A binder for this site had to suit two kinds of chemistry at once. The target, a response regulator transcription factor from Paraburkholderia (possibly just one domain of it), offered a strand whose backbone could take hydrogen bonds, and beside it a helix where greasy side chains lay among acidic ones. Covering nonpolar surface is usually rewarded, but covering a polar group without giving it a partner has a price. The binder was a nanobody, and a script tried substitutions in it, each time on the best design so far, which I will call the baseline. All the structures and binding effects I describe came from computation, and none from measurement.

The target sequence was: MNARFISIVDDDEAVRLAIDTLVRSFGKETLLFASAEEFLVSGLIAETACVLSDIMMDGMSGITMHEKIRELGYTTPMLFLTSFPTRDLTARAMTNGALAVLSKPVDPDMISHWLGIVLDSPR

The starting nanobody was: QVQLQESGGGLVQAGGSLRLSCAASGNISRFYAMGWYRQAPGKERELVASIARNGLTLYADSVKGRFTISRDNAKNTVYLQMNSLKPEDTAVYYCAASEIRPVGDDGRYEFVFRYWGQGTQVTVSS

The predicted pose of the binder on its target:
């Protein structure tokens, strides 16, 4: 599978663009989504190497989106970004198999670390 | 300049069925996704069903098992078969189609539902 994109899902445009700028500085192609629903309906899950997603969004949450991705049969890596990382939300995300839950504003070194692991892995 | 035209709405008794159609003025196989949204009075527009280019479908939980989305590329038309209708399904139903478009001039791209029909009214009486 030649997954191409880092897909960025966040309903806050300013945050979405800031994350995009950072990810592009690592030389990766990105695609932006303003909602979980848009990502799921896009038909681009198989083309996505990793999802960087907010948890708390209008409409479908990032956690629910992750569950639906798995129901559809995809193992796409998930990295969550949130302004309010509670123990309960973090535990739910990690139990579902997320790579990590990171606080906003995001530490560039943490993003670089996780993307390096995902994109350099043969899997 | 894509135009979308909904048809098939109307008044139906609870438990009944309707089939909505969305005819596009161009080749629908070029869209990443097409779908149906609905808006009841005083409520926000919500996704009802979508179908991606690769055939993947998504349904709102409130309609799952009752509604079926399909597409006919030869007719450039997307359908929503609505069975077991309930009064709470009463709304204006909108067809929508997606594109990937640039954001600004620095090589960023976003997925968006850009094209929308005018809507067709569905009313379900008890």
């Amino acid at each position: 599978m030649n997954a191409r994109f880092i897909s960025i899902v966040d309903d806050d445009e300013a945050v979405r663009l800031a994350i995009d700028t950072l990810v592009r500085s690592f030389g990766k192609e990105t695609l932006l989504f303003a909602s979980a629903e848009e990502f799921l309906v896009s038909g681009l899950i198989a083309e996505t190497a990793c999802v960087l997603s907010d948890i708390m969004m209008d409409g479908m949450s990032g956690i629910t989106m992750h569950e639906k991705i798995r129901e559809l049969g995809y193992t796409t890596p998930m990295l969550f970004l949130t302004s309010f990382p509670t123990r309960d939300l973090t535990a739910r995300a990690m139990t579902n198999g997320a790579l990590a839950v990171l606080s906003k504003p995001v530490d560039p070194d943490m993003i670089s670390h996780w993307l390096g692991i995902v994109l350099d892995s043969p899997r | 300049q894509v135009q979308l035209q909904e048809s098939g709405g109307g008044l139906v008794q609870a438990g009944g069925s309707l089939r909505l159609s969305c005819a596009a003025s161009g080749n629908i196989s070029r869209f990443y996704a097409m779908g149906w949204y609905r808006q009841a009075p005083g409520k926000e527009r919500e996704l009802v069903a979508s179908i991606a280019r690769n055939g993947l479908t998504l349904y709102a939980d409130s309609v799952k098992g009752r509604f079926t989305i399909s597409r006919d590329n030869a007719k450039n038309t997307v359908y929503l078969q609505m069975n077991s209708l309930k009064p709470e399904d009463t709304a204006v139903y909108y067809c929508a189609a997606s594109e990937i478009r640039p954001v600004g001039d620095d090589g960023r791209y976003e997925f968006v539902f850009r094209y929308w029909g005018q809507g067709t009214q569905v009313t379900v009486s008890s």

Numbering ran sequentially along each chain and followed no antibody scheme. In the starting model, the nanobody's CDR3 loop paired with the target's strand at L32, while residues from CDR1, CDR2 and the framework met the helix around the target's V41.

We begin with A33E+F111I. In CDR1, A33 rested on the target's V41. In CDR3, F111 made a backbone hydrogen bond to the target's L32 and laid its ring against F33, E38, V41 and S42. Predicted binding was reduced, and the variant could not be placed on the target with confidence. A charge beside a valine could have been costly, as could the loss of the ring, but this round could not separate them.

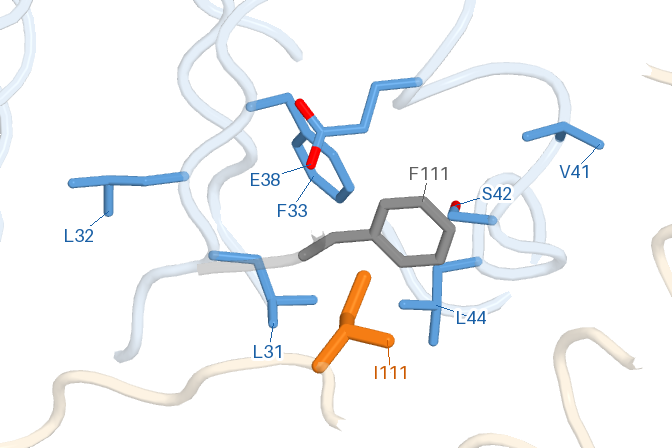
F111I is shown near the target's L32, F33, E38, V41 and S42, with the old side chain gray, the new one orange and target residues blue. The close-ups each come from a single predicted structure, whose polar contacts are dashed; the text counts only contacts that most of the models share.

Round two tried S50L in CDR2, where the small serine touched the target's V41. The predicted effect was positive, and this became the baseline. Leucine kept V41 and reached E37 too, while the binder's A52 and L58 gained contacts with those two residues respectively, although CDR3 lost a few. The larger nonpolar side chain probably filled space against the helix that serine had left open.

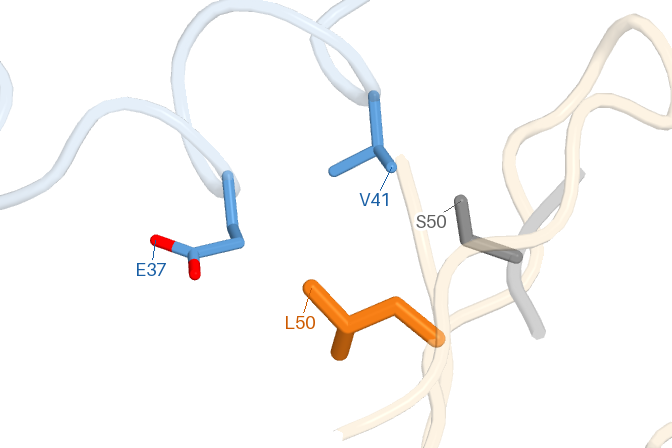
S50L is shown with the target's E37 and V41.

Next came L58K, at a CDR2 leucine that lay across the target's E37, L40 and V41. The variant was predicted to bind far worse and was dropped. Lysine retained only V41 and formed no salt bridge with E37, and the binder's A33 and L47 lost their hold on the helix. Despite the nearby acid, this spot seemed to call for nonpolar bulk.

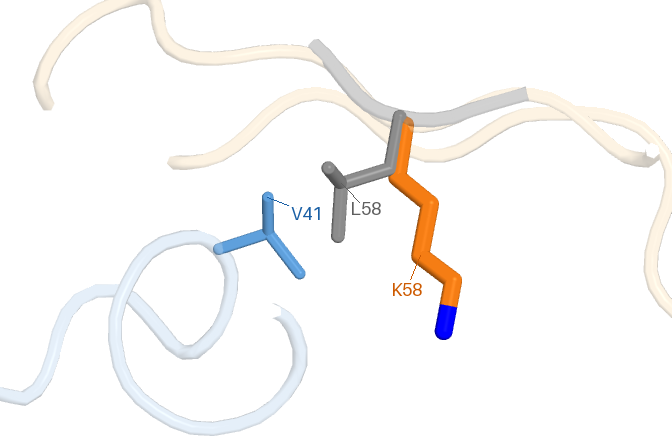
L58K is shown with the target's V41, the old binder laid onto the new pose.

Round four tested F111M, replacing the ring that now sat against the target's F33, E38 and S42, its backbone bonded to L32. This was computed to be strongly unfavorable, so phenylalanine stayed. Methionine touched S42 and L44 instead, and the backbone bond was gone. I would infer that a flexible chain could not brace the loop between strand and helix as the flat ring had.

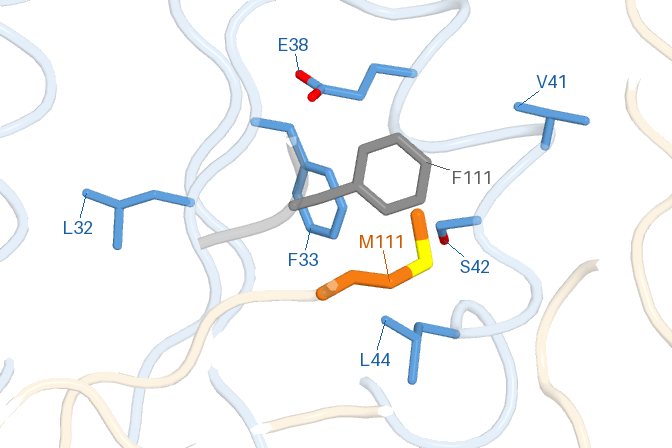
F111M is shown among the target's L32, F33, E38, V41, S42 and L44.

Y32F then removed the hydroxyl from a CDR1 tyrosine that contacted the target's S42 and L44. Predicted binding was essentially unchanged, and the baseline stood. Phenylalanine only grazed V41 and S42, which suggested that neither the hydroxyl nor close contact by this ring contributed much.

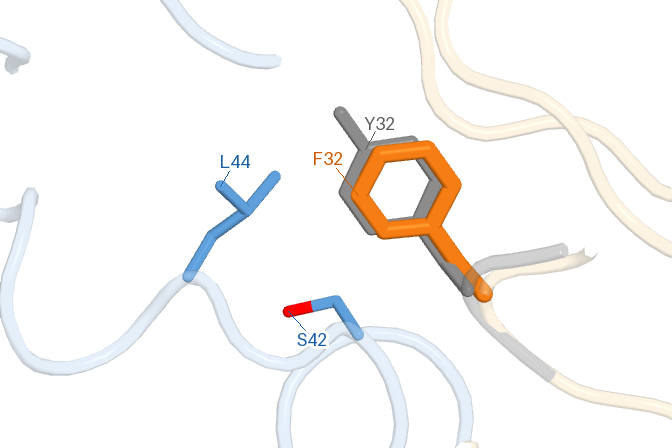
Y32F is shown beside the target's S42 and L44.

Round six brought Y109R in CDR3. The tyrosine lay against the target's F5 and L31, with backbone hydrogen bonds to T30 and L32. Predicted binding was greatly improved, and arginine was carried forward. Yet in this model it kept only the bond to L32, and its neighbors lost contacts as well, so the contacts did not explain the gain. The target's E29 was a possible partner for the new charge, but no salt bridge appeared here.

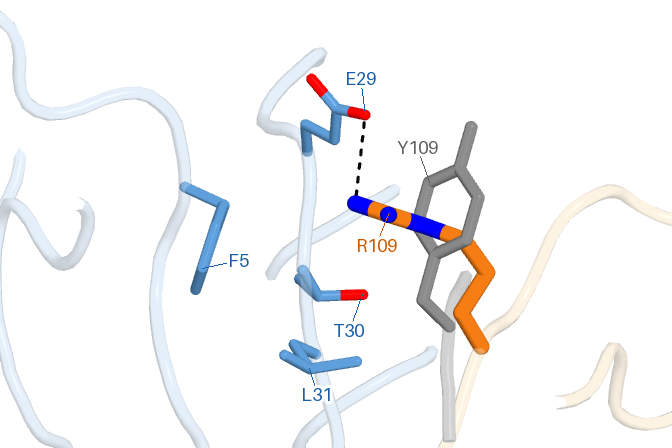
Y109R is shown with the target's F5, E29, T30 and L31.

With F111E, an acid replaced the ring lodged against the target's F33, E38 and S42. The predicted effect was strongly negative, and the substitution was discarded. No reliable binding arrangement emerged. A carboxylate near E38 would plausibly be repelled, though the methionine result suggested that losing the ring was already costly.

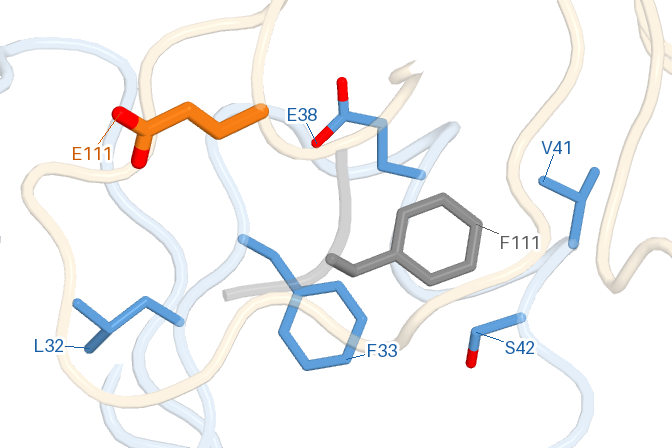
F111E is shown with the target's L32, F33, E38, V41 and S42, the variant laid onto the earlier design's pose.

Round eight combined L58I+G107L. L58 covered the target's E37, L40 and V41, while G107 in CDR3 just brushed R24. The pair was predicted to bind about as well as the baseline and was not kept. Isoleucine preserved the helix contacts, consistent with a need for nonpolar bulk there. L107 reached the target's R24, G27 and E29 and hydrogen-bonded to T30, and the salt bridge to R24 passed from the binder's D106 to D105. The added contacts brought no net benefit.

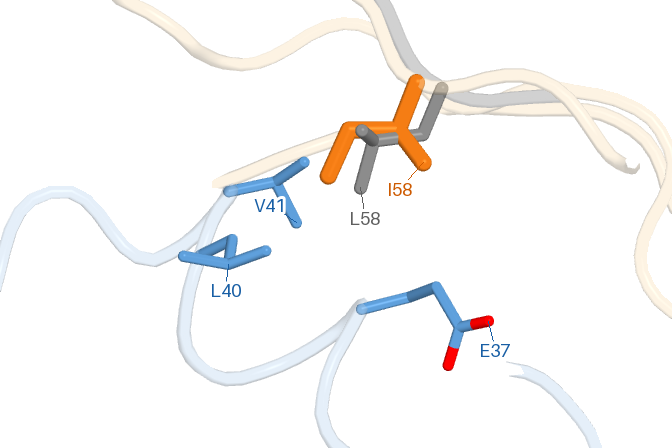
L58I is shown against the target's E37, L40 and V41.

Then came R109S, shortening an arginine whose modelled contact was its backbone bond to the target's L32. Predicted binding was sharply reduced, and arginine remained. Serine made the same bond, so the contacts again gave no explanation. The difference presumably lay in the side chain's length or charge.

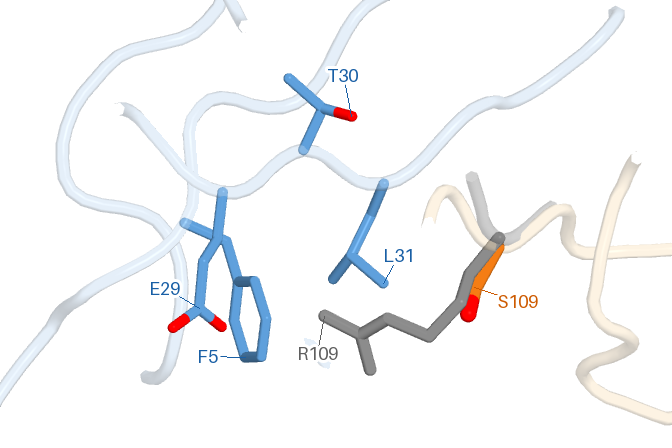
R109S is shown near the target's F5, E29, T30 and L31.

Round ten changed adjacent arginines with R108D+R109I. R108 formed a salt bridge with the target's D20 and a hydrogen bond with T21, while lying close to the like-charged R24; R109 held the backbone of L32. The variant was predicted to bind much worse and was set aside, with no trustworthy model of the complex. An aspartate facing D20 could have turned attraction into repulsion, but losing R109 might have been enough by itself.

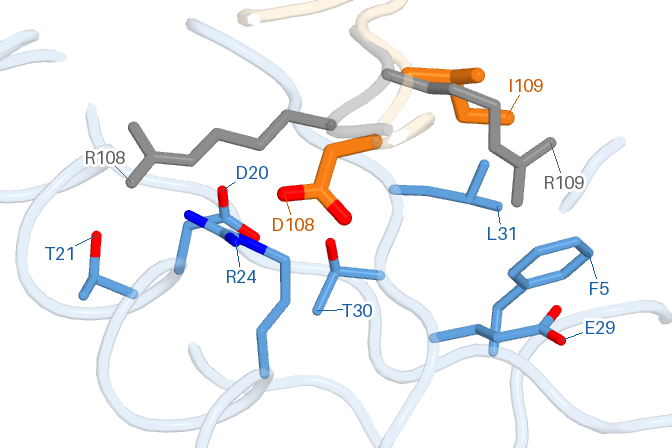
R108D+R109I is shown with the target's F5, D20, T21, R24, E29, T30 and L31.

The next pair was Y32N+F113W. Here Y32 only skimmed the target's V41, S42 and L44, and F113 in CDR3 leaned on E38. Together the substitutions were computed to be favorable, and both entered the baseline. N32 hydrogen-bonded to the backbone of S42, W113 hydrogen-bonded to E38, and the binder's G107 paired with the backbone of T30. An amide and an indole each offer an NH donor, which likely suited these polar edges, but neither substitution could be credited alone.

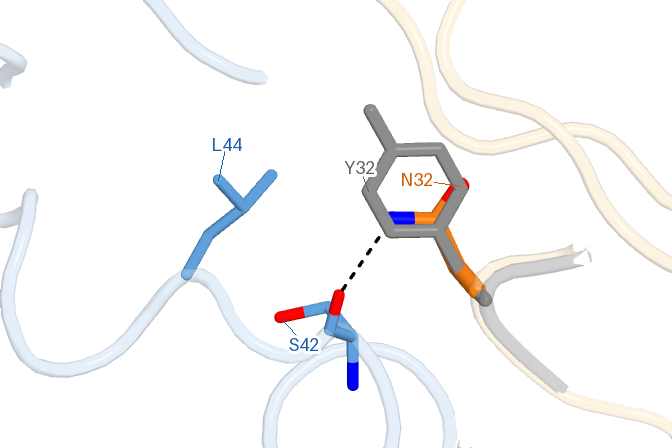
Y32N is shown beside the target's S42 and L44.

Round twelve made G107N, at the glycine now bonded to the target's T30 backbone. The predicted effect was neutral, and glycine was retained. Asparagine lost that bond and made only glancing contact with R24, while the binder's F111 picked up V41. Apparently this particular backbone bond was dispensable.

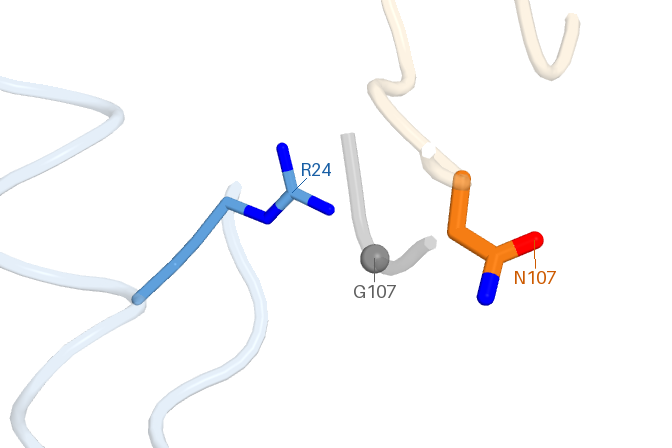
G107N is shown with the target's R24, the old binder laid onto the new pose.

I100L swapped one isomer for another in CDR3, where isoleucine touched the target's L44. Predicted binding was reduced, so isoleucine stayed. Leucine still met L44, but the binder's G107 and R109 lost their backbone bonds to T30, and R109 lost a salt bridge to E29 that was present in this baseline's model. Isoleucine's branch next to the backbone may have helped hold the loop in shape.

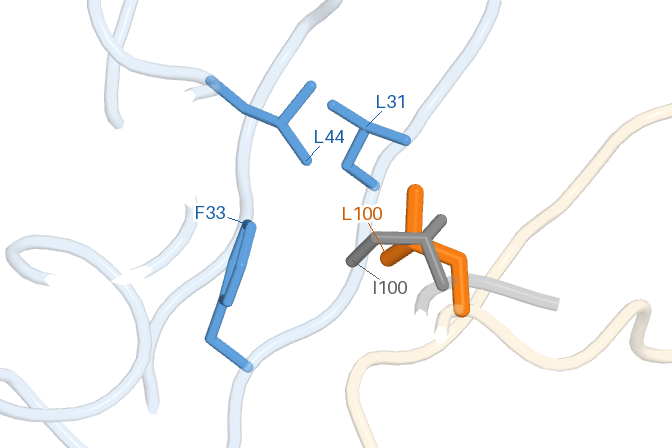
I100L is shown near the target's L31, F33 and L44.

Round fourteen tried the opposite swap, L50I, at the leucine spanning the target's E37 and V41. This was computed to be unfavorable and was not adopted. Isoleucine kept V41 but missed E37, as serine had. Leucine branches farther from the backbone, and that reach seemed to matter beyond simple greasiness.

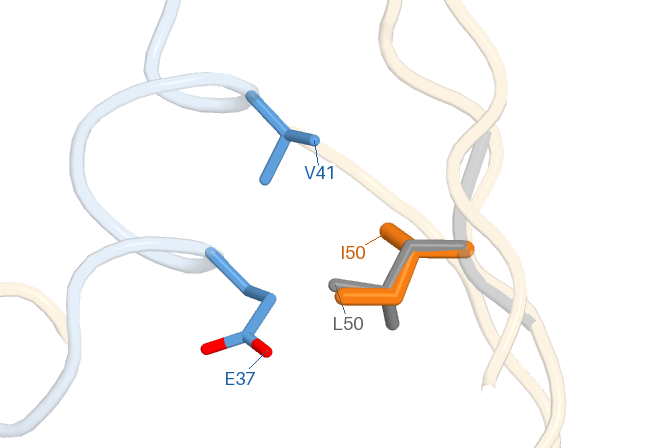
L50I is shown with the target's E37 and V41.

N32Y+R109M followed. N32 was hydrogen-bonded to the target's S42. R109, as modelled in this baseline, lay along the target's F5 and L31, paired with the backbone of T30 and L32, and formed a salt bridge with E29 despite the nearby R4. The predicted effect was heavily negative, and the baseline held. Tyrosine touched L44 in place of S42, and methionine kept only L31 and the bond to L32. That fitted a role for arginine's charge, although the change at position 32 shared in the result.

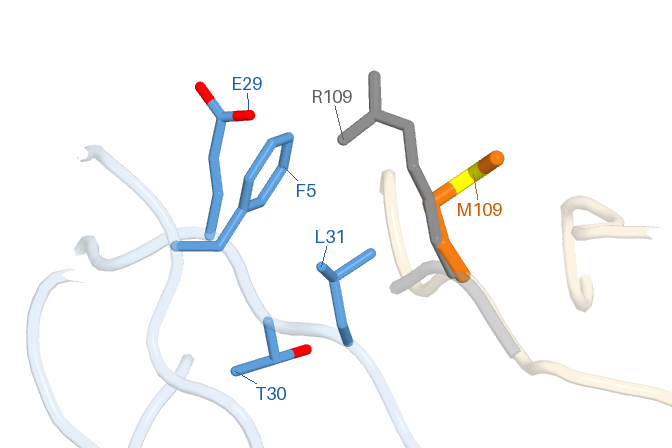
R109M is shown with the target's F5, E29, T30 and L31.

Round sixteen, A52G, removed a CDR2 methyl group resting on the target's V41. Predicted binding stayed about level, and alanine was kept. Glycine scarcely reached V41, and the CDR3 backbone bonds to T30 also disappeared. The methyl was probably a minor part of the cover over that valine.

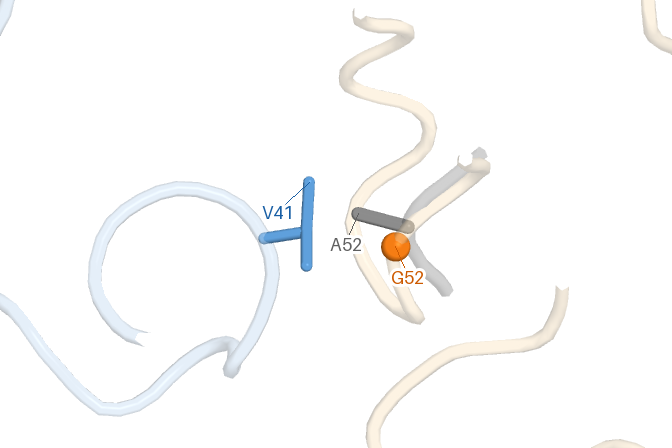
A52G is shown beside the target's V41.

Round seventeen paired G107M+R109E. Both old residues bonded to the target's T30 backbone, and R109 also engaged F5, E29, L31 and L32. The variant was predicted to bind worse and was left behind. Methionine lay against E29 and kept the T30 bond; glutamate kept the strand pairing and L31 but lost F5 and the salt bridge. Losing the positive charge was a plausible cause. Still, this drop was milder than for serine on an earlier baseline, so charge alone was probably not the whole story.

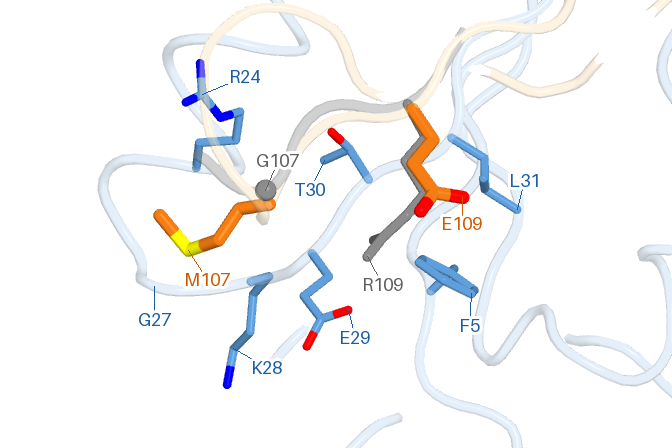
G107M+R109E is shown with the target's F5, R24, G27, E29, T30 and L31.

The best design overall was therefore the baseline from round eleven, carrying Y32N+S50L+Y109R+F113W. It was predicted to bind far better than the starting nanobody, and its interface was modelled with confidence.

Its sequence was: QVQLQESGGGLVQAGGSLRLSCAASGNISRFNAMGWYRQAPGKERELVALIARNGLTLYADSVKGRFTISRDNAKNTVYLQMNSLKPEDTAVYYCAASEIRPVGDDGRREFVWRYWGQGTQVTVSS

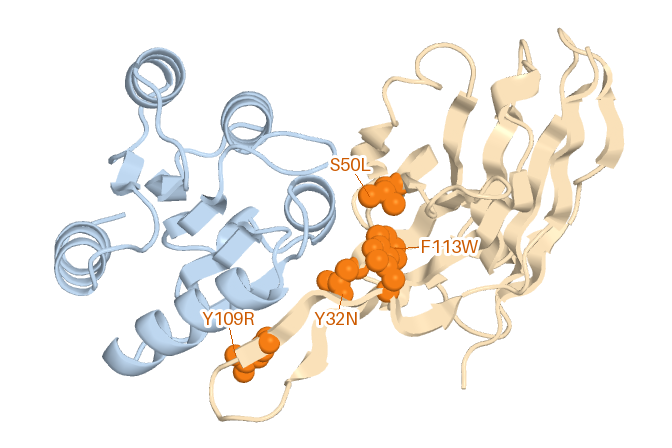
The whole final complex is shown with the target pale blue, the binder pale orange and the side chains that differ from the start as orange spheres.

So what did this target want? Along its strand, the predictions favored a CDR3 paired backbone to backbone at L32, with the binder's F111 setting an aromatic ring against the target's F33 and E38. They favored arginine at binder position 109, long enough to lie along the target's F5 and L31 and able to reach E29, and isoleucine over leucine at 100. The binder's R108 supplied a salt bridge to the target's D20, though it was never tested alone.

Over the target's E37, L40 and V41, the predictions favored nonpolar side chains, with leucine at binder position 50 and leucine, or probably isoleucine, at 58. At the polar edges they favored the hydrogen-bond donors N32 and W113, as a pair, facing the target's S42 and E38. Binder positions 52 and 107 looked tolerant of the changes tried. What they argued against was lysine at 58, serine or isoleucine at 50, giving up the ring at 111, and replacing the arginine at 109, even when its backbone bond survived.